# An antibody interface with a Bacillus ArsR-type protein

The starting design was an antibody Fv modelled against an HTH arsR-type domain-containing protein from Bacillus. Its heavy chain lay across the target's strands and an adjoining helix, while its light chain rested mainly on a neighboring helical surface. All structures and binding effects described here were computed, and none was tested by experiment.

Target sequence: MNNTQNHQLKISEENIEMLKILAHPSRVRIVLTLLSNKILNVAEMVNILQMPQPTVSQHLSKMKGKILGSDRRGLEVYYYISNPKIPQIIEILASTNK

Starting design, numbered sequentially along each chain: VH: EVQLVQSGAEVKKPGSSVKVSCKASGGSIIRDWISWVRQAPGQGLEWMGGIIPLIRKINYAQKFQGRVTITADESTSTAYMELSSLRSEDTAVYYCARYQYAEEYGDEVSWGQGTLVTVSS VL: NFMLTQPHSVSESPGKTVTISCTRSSGLILIYGVYWYQQRPGSAPTTVIYRNNNRPSGVPDRFSGSIDSSSNSASLTISGLKTEDEADYYCQSSDSVTYELVFGGGTKLTVL

Structure prediction before any mutation:
């Protein structure tokens, strides 16, 4: 008898939490914007997305540390995608079923 | 208007190293993506690597990993690319390119004038 | 890793319209974006399109960029073709996992 014949797929708690955070239309839009533009501060994201600044800031706070990295330079905070799984997930989700 | 000024042409022997500079006028390079791209005679553009000083990110093309070193001096707004163990195949024009990030989609990519590096015995 | 495939050459008469294609082999081209560069003989490249369809200041509006998601390709369109448009054209996109940049092989545009 060989119990190792059945390989179990395991998804970490960190990746499950990342998926929960990604599952919001506005946060997906922010991710898509950062994939194209690489590094943006809050004001730049507000202008591109045409979202209210409090809304953008709230979503950034939820994504920080799980999906996005940030760096402070002077008075501005700059955001970028830090989780290497995010581009791969977006490609899968954006693919057509044709 | 931002200009990128590169160091002058160099003639090098095989096995030596070359260090090319790229100085940006008109502002800090801290948030820019500075890329190094070379073009051998009659050939296309080939990406070598780049640096984003803001987030201390340095990336090298796999082909050049171990031979290329890219740095930036934020105080002088100058980026550097050093290529070691030169071969005759490294004879090319070396360009820096500056990808500026701005408040909107705003910024264009600026190119340096190019630096010819000739590797010959 | 991915590749960008461009035609080796295109030609067209002055005043006409030419389209240069750039096909990305993997990863959605719309997500990663495309830049277009013009290089005249003996000169450094210059940017004619950034982030898919944006023109830098000073680039004529007869230059336009577009994306076709169904073929995973980008296009540079030059209308009202002029003899000064004769140049090599390169597309460029990125690899979001490694942050590497990739150039297409280049397209020689001849205006006759």
């Amino acid at each position: 008898m060989n119990n190792t014949q059945n390989h179990q797929l395991k998804i970490s708690e960190e990746n499950i939490e990342m998926l929960k955070i990604l599952a919001h239309p506005s946060r997906v839009r922010i991710v898509l914007t950062l994939l194209s533009n690489k590094i943006l501060n809050v004001a730049e994201m507000v202008n591109i997305l045409q979202m209210p600044q409090p809304t953008v800031s709230q979503h950034l706070s939820k994504m920080k540390g799980k999906i996005l990295g940030s760096d402070r330079r002077g008075l501005e905070v700059y955001y970028y995608i830090s989780n290497p799984k995010i581009p791969q997930i977006i490609e899968i989700l954006a693919s057509t079923n044709k | 208007e931002v200009q990128l000024v590169q160091s002058g042409a160099e003639v090098k022997k095989p096995g030596s190293s070359v260090k090319v500079s790229c100085k940006a006028s008109g502002g800090s390079i801290i948030r820019d993506w500075i890329s190094w791209v070379r073009q051998a005679p009659g050939q296309g553009l080939e990406w070598m690597g780049g640096i984003i000083p803001l987030i201390r990110k340095i990336n090298y093309a796999q082909k050049f990993q171990g031979r290329v070193t890219i740095t930036a001096d934020e105080s002088t707004s100058t980026a550097y690319m050093e290529l070691s163990s030169l071969r005759s195949e490294d004879t090319a024009v070396y360009y820096c390119a500056r990808y500026q990030y701005a408040e909107e989609y705003g910024d264009e990519v600026s190119w340096g004038q190019g630096t010819l590096v000739t590797v010959s015995s | 890793n991915f590749m960008l495939t461009q035609p080796h050459s295109v030609s067209e008469s002055p005043g006409k319209t030419v389209t240069i294609s750039c096909t990305r082999s993997s990863g959605l081209i719309l997500i990663y974006g495309v830049y277009w560069y013009q290089q005249r003989p003996g000169s450094a490249p210059t940017t004619v399109i950034y982030r898919n369809n944006n023109r830098p200041s000073g680039v004529p509006d007869r230059f336009s960029g577009s994306i076709d998601s169904s073929s995973n390709s980008a296009s540079l369109t030059i209308s009202g073709l002029k003899t000064e448009d004769e140049a090599d054209y390169y597309c460029q996109s990125s690899d979001s996992v490694t942050y590497e940049l990739v150039f297409g092989g280049g397209t020689k545009l001849t205006v006759l």

Heavy-chain Ile30, Leu54 and Ile55 covered a patch formed by target Ile39, Arg73, Tyr78 and Tyr80, and heavy-chain Arg31 and Glu74 formed salt bridges with target Glu44 and Arg73, respectively. CDR-H3 reached target Asn37, Lys38, Glu44 and Ile48. CDR-L1 and CDR-L3 met the helices bearing target Leu35, Pro87, Ile90, Glu91 and Ala94. Each variant was built on the best design so far and compared with it.

## The light-chain rim and the target's strands

The first variant carried light-chain Leu28→Ser, in CDR-L1, where the leucine had rested on target Ala94. The replacement was predicted to be neutral and was not kept. Serine lay against target Glu91 instead, with a backbone hydrogen bond, so the new contact may have roughly offset the old one.

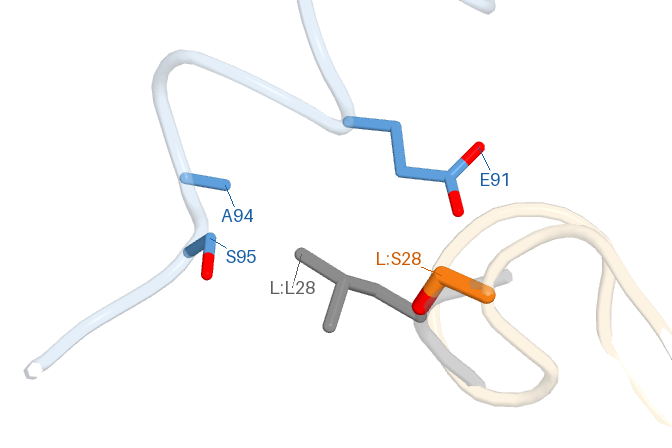
Light-chain Leu28→Ser near target Glu91, Ala94 and Ser95, with the old side chain gray, the new one orange and target residues blue. In every panel, a dashed line is a polar contact in that particular model; some don't hold up in repeat predictions, and the text doesn't count them.

Heavy-chain Leu54→His altered a CDR-H2 residue that lay against target Arg73 and Tyr78. It was computed to be strongly unfavorable, and leucine stayed. The complex could not be modelled reliably, so no new contacts could be assigned. A polar, rigid ring may have fitted poorly where leucine met the tyrosine and the arginine's long side chain.

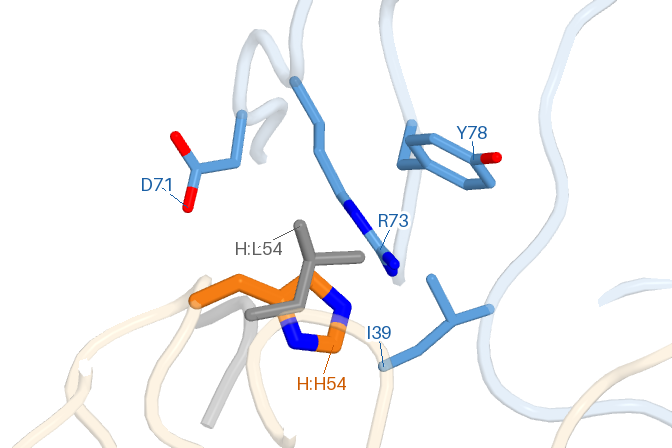
Heavy-chain Leu54→His with target Ile39, Asp71, Arg73 and Tyr78.

In CDR-L3, light-chain Tyr99→Trp replaced a residue hydrogen-bonded to the backbone of target Ile81. The variant was about level by the score, and tyrosine was retained. Tryptophan gave up that bond and leaned on target Lys38, while light-chain Ser96 gained a hydrogen bond to the backbone of target Leu35. The gains and losses apparently balanced.

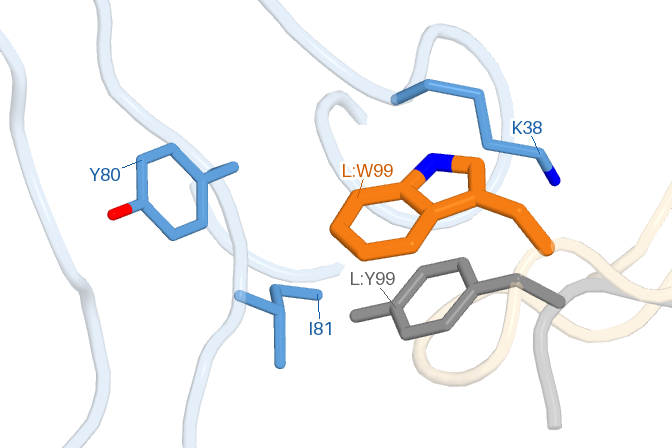
Light-chain Tyr99→Trp beside target Lys38, Tyr80 and Ile81.

## The helical patch around target Leu35

The next variant combined heavy-chain Asp107→Leu with light-chain Ile31→Leu and Ser96→Val. The aspartate, in CDR-H3, had made no persistent contact; the isoleucine had touched target Leu35 and Ile90, and the serine target Pro87. The combination was predicted to be beneficial, and all three replacements were carried forward.

Heavy-chain Leu107 now met target Lys38. Light-chain Leu31 spread across target Leu35, Pro87, Ile90 and Glu91, and light-chain Val96 joined it on target Leu35 and Pro87. Burial of more nonpolar surface was a plausible cause, although this comparison could not divide the credit among the replacements.

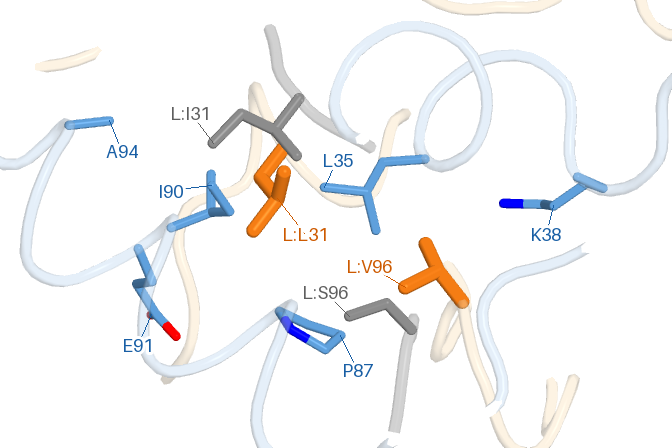
Light-chain Ile31→Leu and Ser96→Val among target Leu35, Pro87, Ile90 and Glu91.

Light-chain Leu31→Tyr then put an aromatic ring at the CDR-L1 position spanning target Leu35, Pro87, Ile90 and Glu91. This variant was expected to be a weaker binder and was set aside. Tyrosine left those neighbors and touched only target Ala94, suggesting that it was too large for a space that had accommodated isoleucine and leucine.

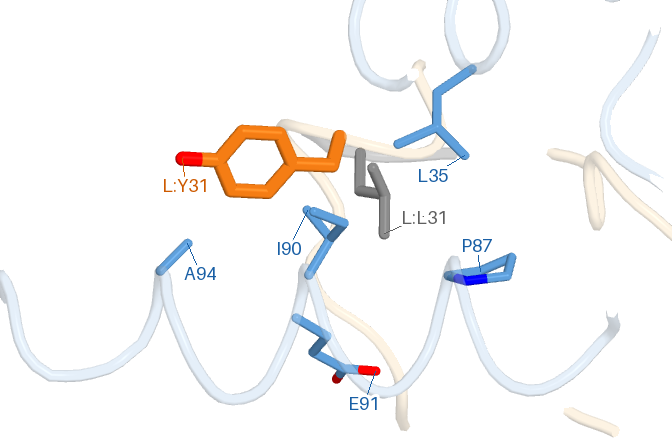
Light-chain Leu31→Tyr with target Leu35, Pro87, Ile90, Glu91 and Ala94.

## Along the target from Leu35 to Glu44

Heavy-chain Arg31→Pro changed a CDR-H1 residue that paired with target Glu44, hydrogen-bonded to the backbone of target Ile39 and lay along target Tyr78. The replacement was predicted to be deleterious, so arginine remained. Proline only grazed target Ile39. Its short ring probably covered too little of this surface, and its constrained backbone may also have disturbed the loop.

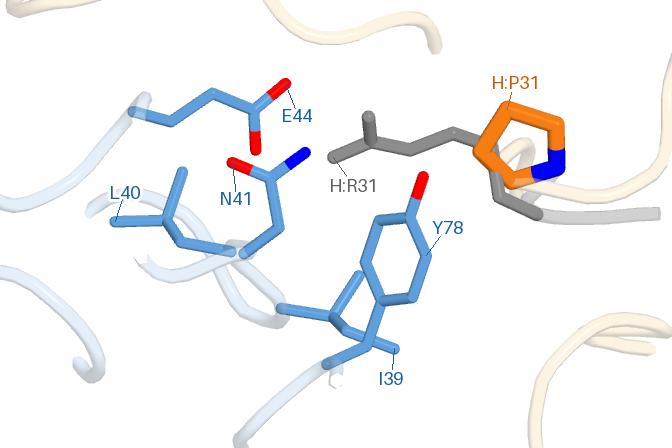
Heavy-chain Arg31→Pro near target Ile39, Glu44 and Tyr78.

Light-chain Arg51→Asp reversed a charge in CDR-L2, where the arginine by now made only glancing contact with target Ser36 and Asn37. The variant was superior by the score and became the best design so far. Aspartate had no lasting contact with the target, so local interactions did not explain the gain. Backbone hydrogen bonds appeared from heavy-chain Pro53 and Leu54 to target Arg73, and an indirect effect on seating or overall charge was possible.

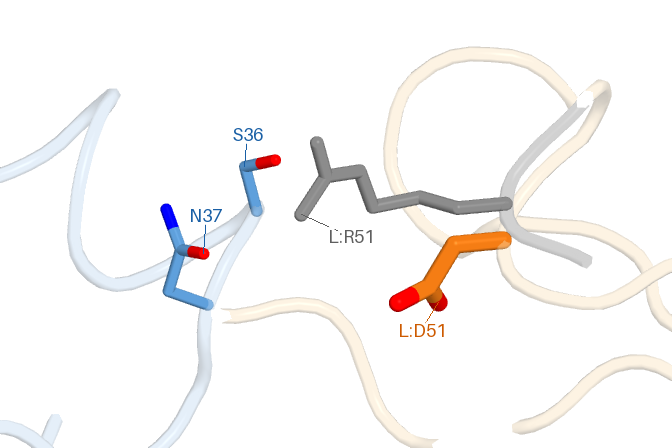
Light-chain Arg51→Asp beside target Ser36 and Asn37.

Light-chain Tyr32→Leu exchanged a CDR-L1 side chain that both touched and hydrogen-bonded to target Glu91. It was computed to be favorable and was carried forward. Leucine settled against target Leu35, while heavy-chain Leu54 added contacts with target Ile39 and Asp71. An exposed hydrogen bond competes with water, so pairing two leucines may have been worth more than the bond surrendered.

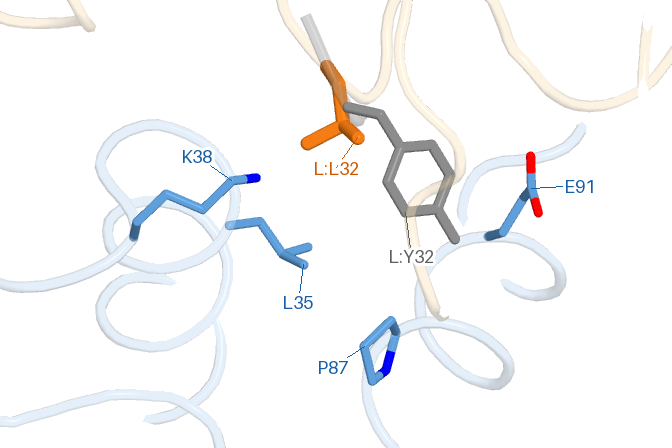
Light-chain Tyr32→Leu with target Leu35, Lys38, Pro87 and Glu91.

In this new background, light-chain Asp51→Arg restored the original residue where aspartate still had no regular partner on the target. The variant was inferior by the score, and aspartate was kept. Arginine did form a hydrogen bond to target Ser36, so an added contact was no guarantee of improvement. Both comparisons at this position suggested that its bulk or positive charge carried a cost.

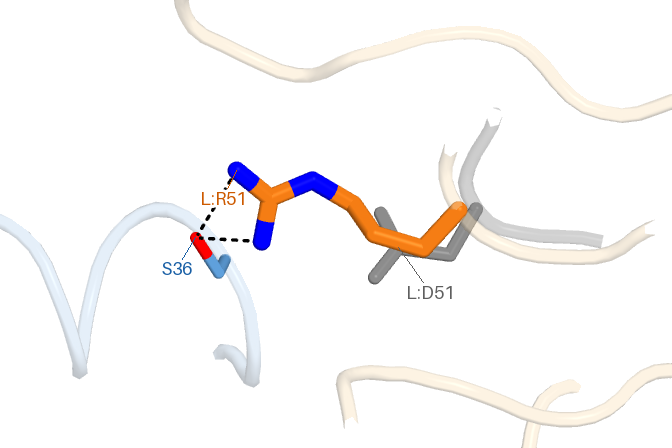
Light-chain Asp51→Arg next to target Ser36.

## The strands and the loop at target Lys38

Heavy-chain Leu54→Val shortened the side chain that now contacted target Ile39, Asp71, Arg73 and Tyr78. The variant was expected to bind more weakly and was dropped. Valine lost target Asp71 but kept the other neighbors and made a backbone hydrogen bond to target Arg73. Farther away, heavy-chain Tyr105 lost its hold on target Ser36 and Ile48. Taken with the histidine variant, this suggested that the site depended on leucine's reach and shape as well as its nonpolar character.

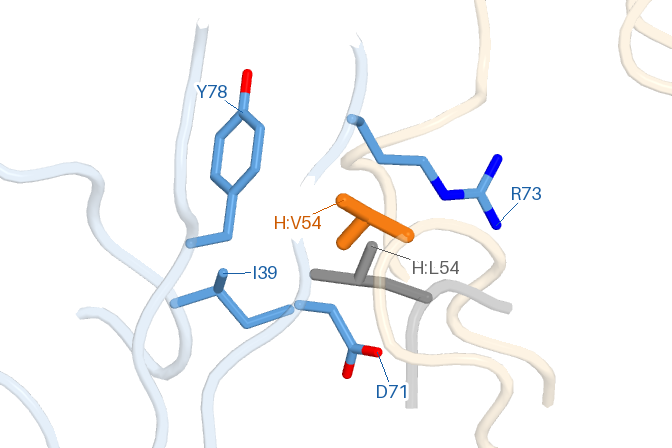
Heavy-chain Leu54→Val among target Ile39, Asp71, Arg73 and Tyr78.

Light-chain Ser94→Glu introduced a negative charge at a CDR-L3 position with no consistent target contact. It was predicted to be beneficial and joined the best design so far. Glutamate formed a salt bridge with target Lys38, for which serine had neither the length nor the charge. That pairing probably helped outweigh changes around target Glu91, which lost contact with light-chain Leu28 and Leu31 and came near the similarly charged light-chain Asp95.

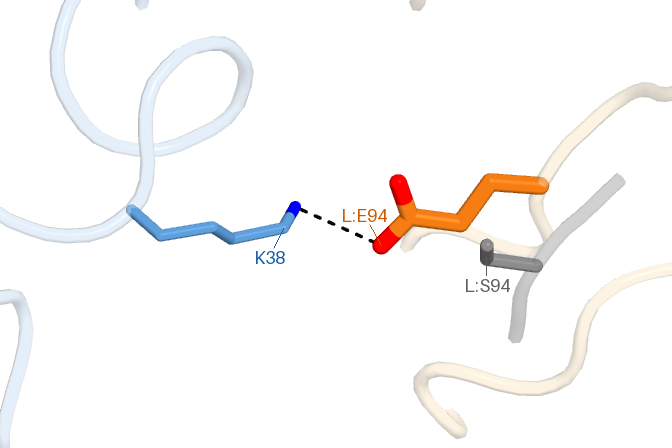
Light-chain Ser94→Glu with target Lys38.

## CDR-H3 and CDR-H1

Another variant combined heavy-chain Tyr105→Arg and Gly106→Glu with light-chain Leu28→Ile. The tyrosine had touched target Ser36 and Ile48, hydrogen-bonding to the former; the glycine had made a backbone hydrogen bond to target Asn37; and the leucine had rested on target Ala94. The set was computed to be unfavorable, and none of it was kept.

Heavy-chain Arg105 stayed on target Ile48 and bonded to its backbone, but left target Ser36. Heavy-chain Glu106 preserved the bond to target Asn37, and light-chain Ile28 met target Ala94 and Ser95. Losing the tyrosine's contacts or the glycine's flexibility could have been responsible, but the effects could not be separated.

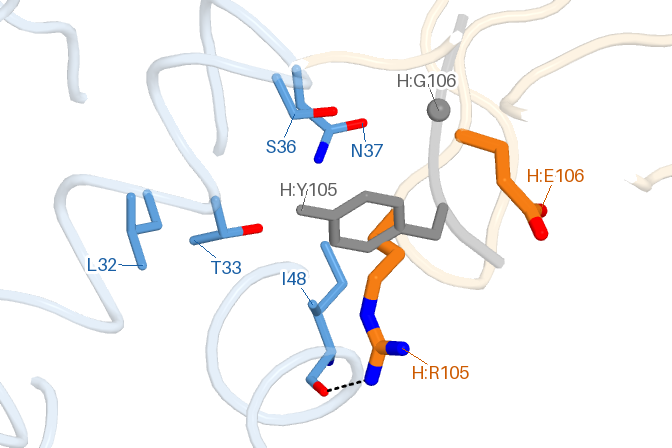
Heavy-chain Tyr105→Arg and Gly106→Glu near target Ser36, Asn37 and Ile48.

Heavy-chain Gly106→Asn changed only the glycine, with its backbone hydrogen bond to target Asn37. The replacement was predicted to be deleterious, and glycine stayed. Asparagine lost the bond and pressed against target Ser36, from which heavy-chain Tyr105 disengaged. A side chain here may have crowded the loop or altered its turn, a reading also compatible with the glutamate-containing variant.

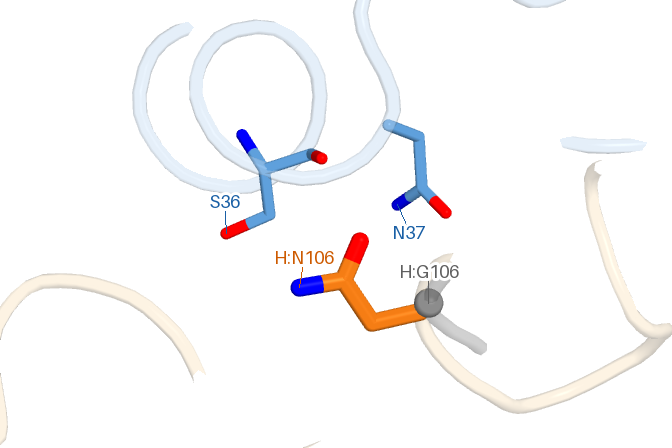
Heavy-chain Gly106→Asn beside target Ser36 and Asn37.

Heavy-chain Leu107→Asn placed a polar side chain of similar size where leucine now lay against target Asn37. The variant was expected to be a much weaker binder and was discarded. Asparagine found no stable partner, and heavy-chain Tyr101 shifted from target Leu40 and Glu44 toward target Lys38. The leucine therefore seemed to help position CDR-H3, beyond making its own modest contact.

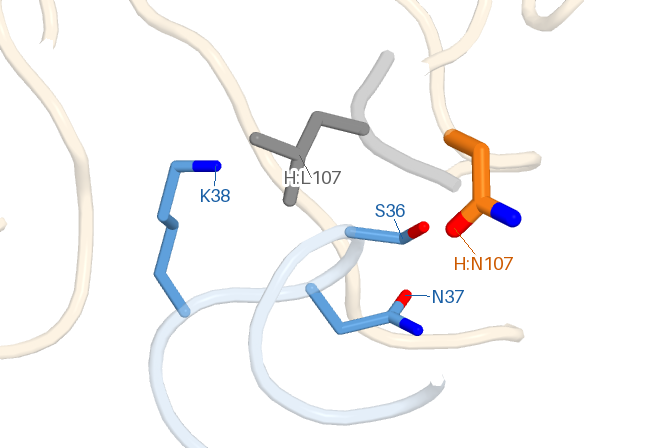
Heavy-chain Leu107→Asn with target Ser36, Asn37 and Lys38.

Heavy-chain Arg31→Ile revisited the arginine that lay on target Ile39 and Tyr78, bonded to the backbone of the former and paired with target Glu44. The replacement was predicted to be neutral, so arginine was retained. Isoleucine lost both polar interactions yet stayed against target Ile39 and Tyr78. Compared with proline, this suggested that covering those residues mattered more than the salt bridge.

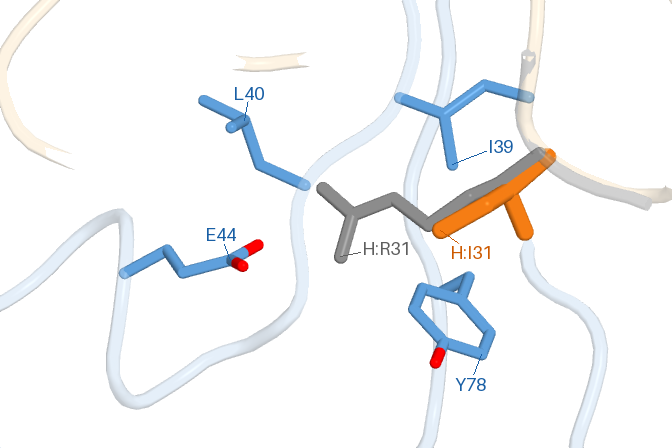
Heavy-chain Arg31→Ile near target Ile39, Leu40, Glu44 and Tyr78.

## The whole interface

The best design overall was the variant that introduced light-chain Ser94→Glu. It also carried heavy-chain Asp107→Leu and light-chain Ile31→Leu, Tyr32→Leu, Arg51→Asp and Ser96→Val. It was far superior to the starting design by the score, and its interface was modelled with confidence.

Final design: VH: EVQLVQSGAEVKKPGSSVKVSCKASGGSIIRDWISWVRQAPGQGLEWMGGIIPLIRKINYAQKFQGRVTITADESTSTAYMELSSLRSEDTAVYYCARYQYAEEYGLEVSWGQGTLVTVSS VL: NFMLTQPHSVSESPGKTVTISCTRSSGLILLLGVYWYQQRPGSAPTTVIYDNNNRPSGVPDRFSGSIDSSSNSASLTISGLKTEDEADYYCQSEDVVTYELVFGGGTKLTVL

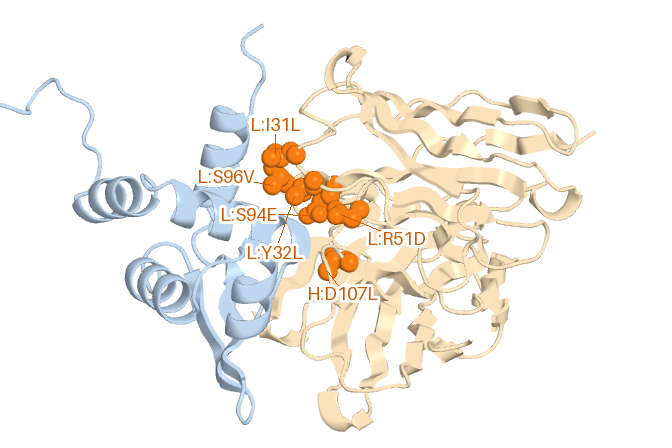
The final complex, with the target pale blue, the binder pale orange and side chains that differ from the start shown as orange spheres.

On the heavy chain, the predictions favored Leu54 against target Ile39 and the strands, and Leu107 beside target Asn37. They also favored keeping heavy-chain Gly106, whose neighbor Tyr105 reached target Ser36 and Ile48. Heavy-chain position 31 accepted arginine or isoleucine, both able to cover target Ile39 and Tyr78.

On the light chain, they favored Leu32 against target Leu35, Glu94 opposite target Lys38, and aspartate over arginine at position 51. Light-chain Leu31 and Val96 improved on the starting residues only as part of a group, and Leu31 was not among the final contacts. Light-chain positions 28 and 99 tolerated serine and tryptophan, respectively.

The predictions weighed most heavily against the polar replacements at heavy-chain positions 54 and 107. They also disfavored valine at heavy-chain 54, proline at heavy-chain 31, asparagine at heavy-chain 106 and tyrosine at light-chain 31. Overall, they pointed to well-fitted aliphatic side chains on both the strand and helix patches, with a negative charge facing target Lys38.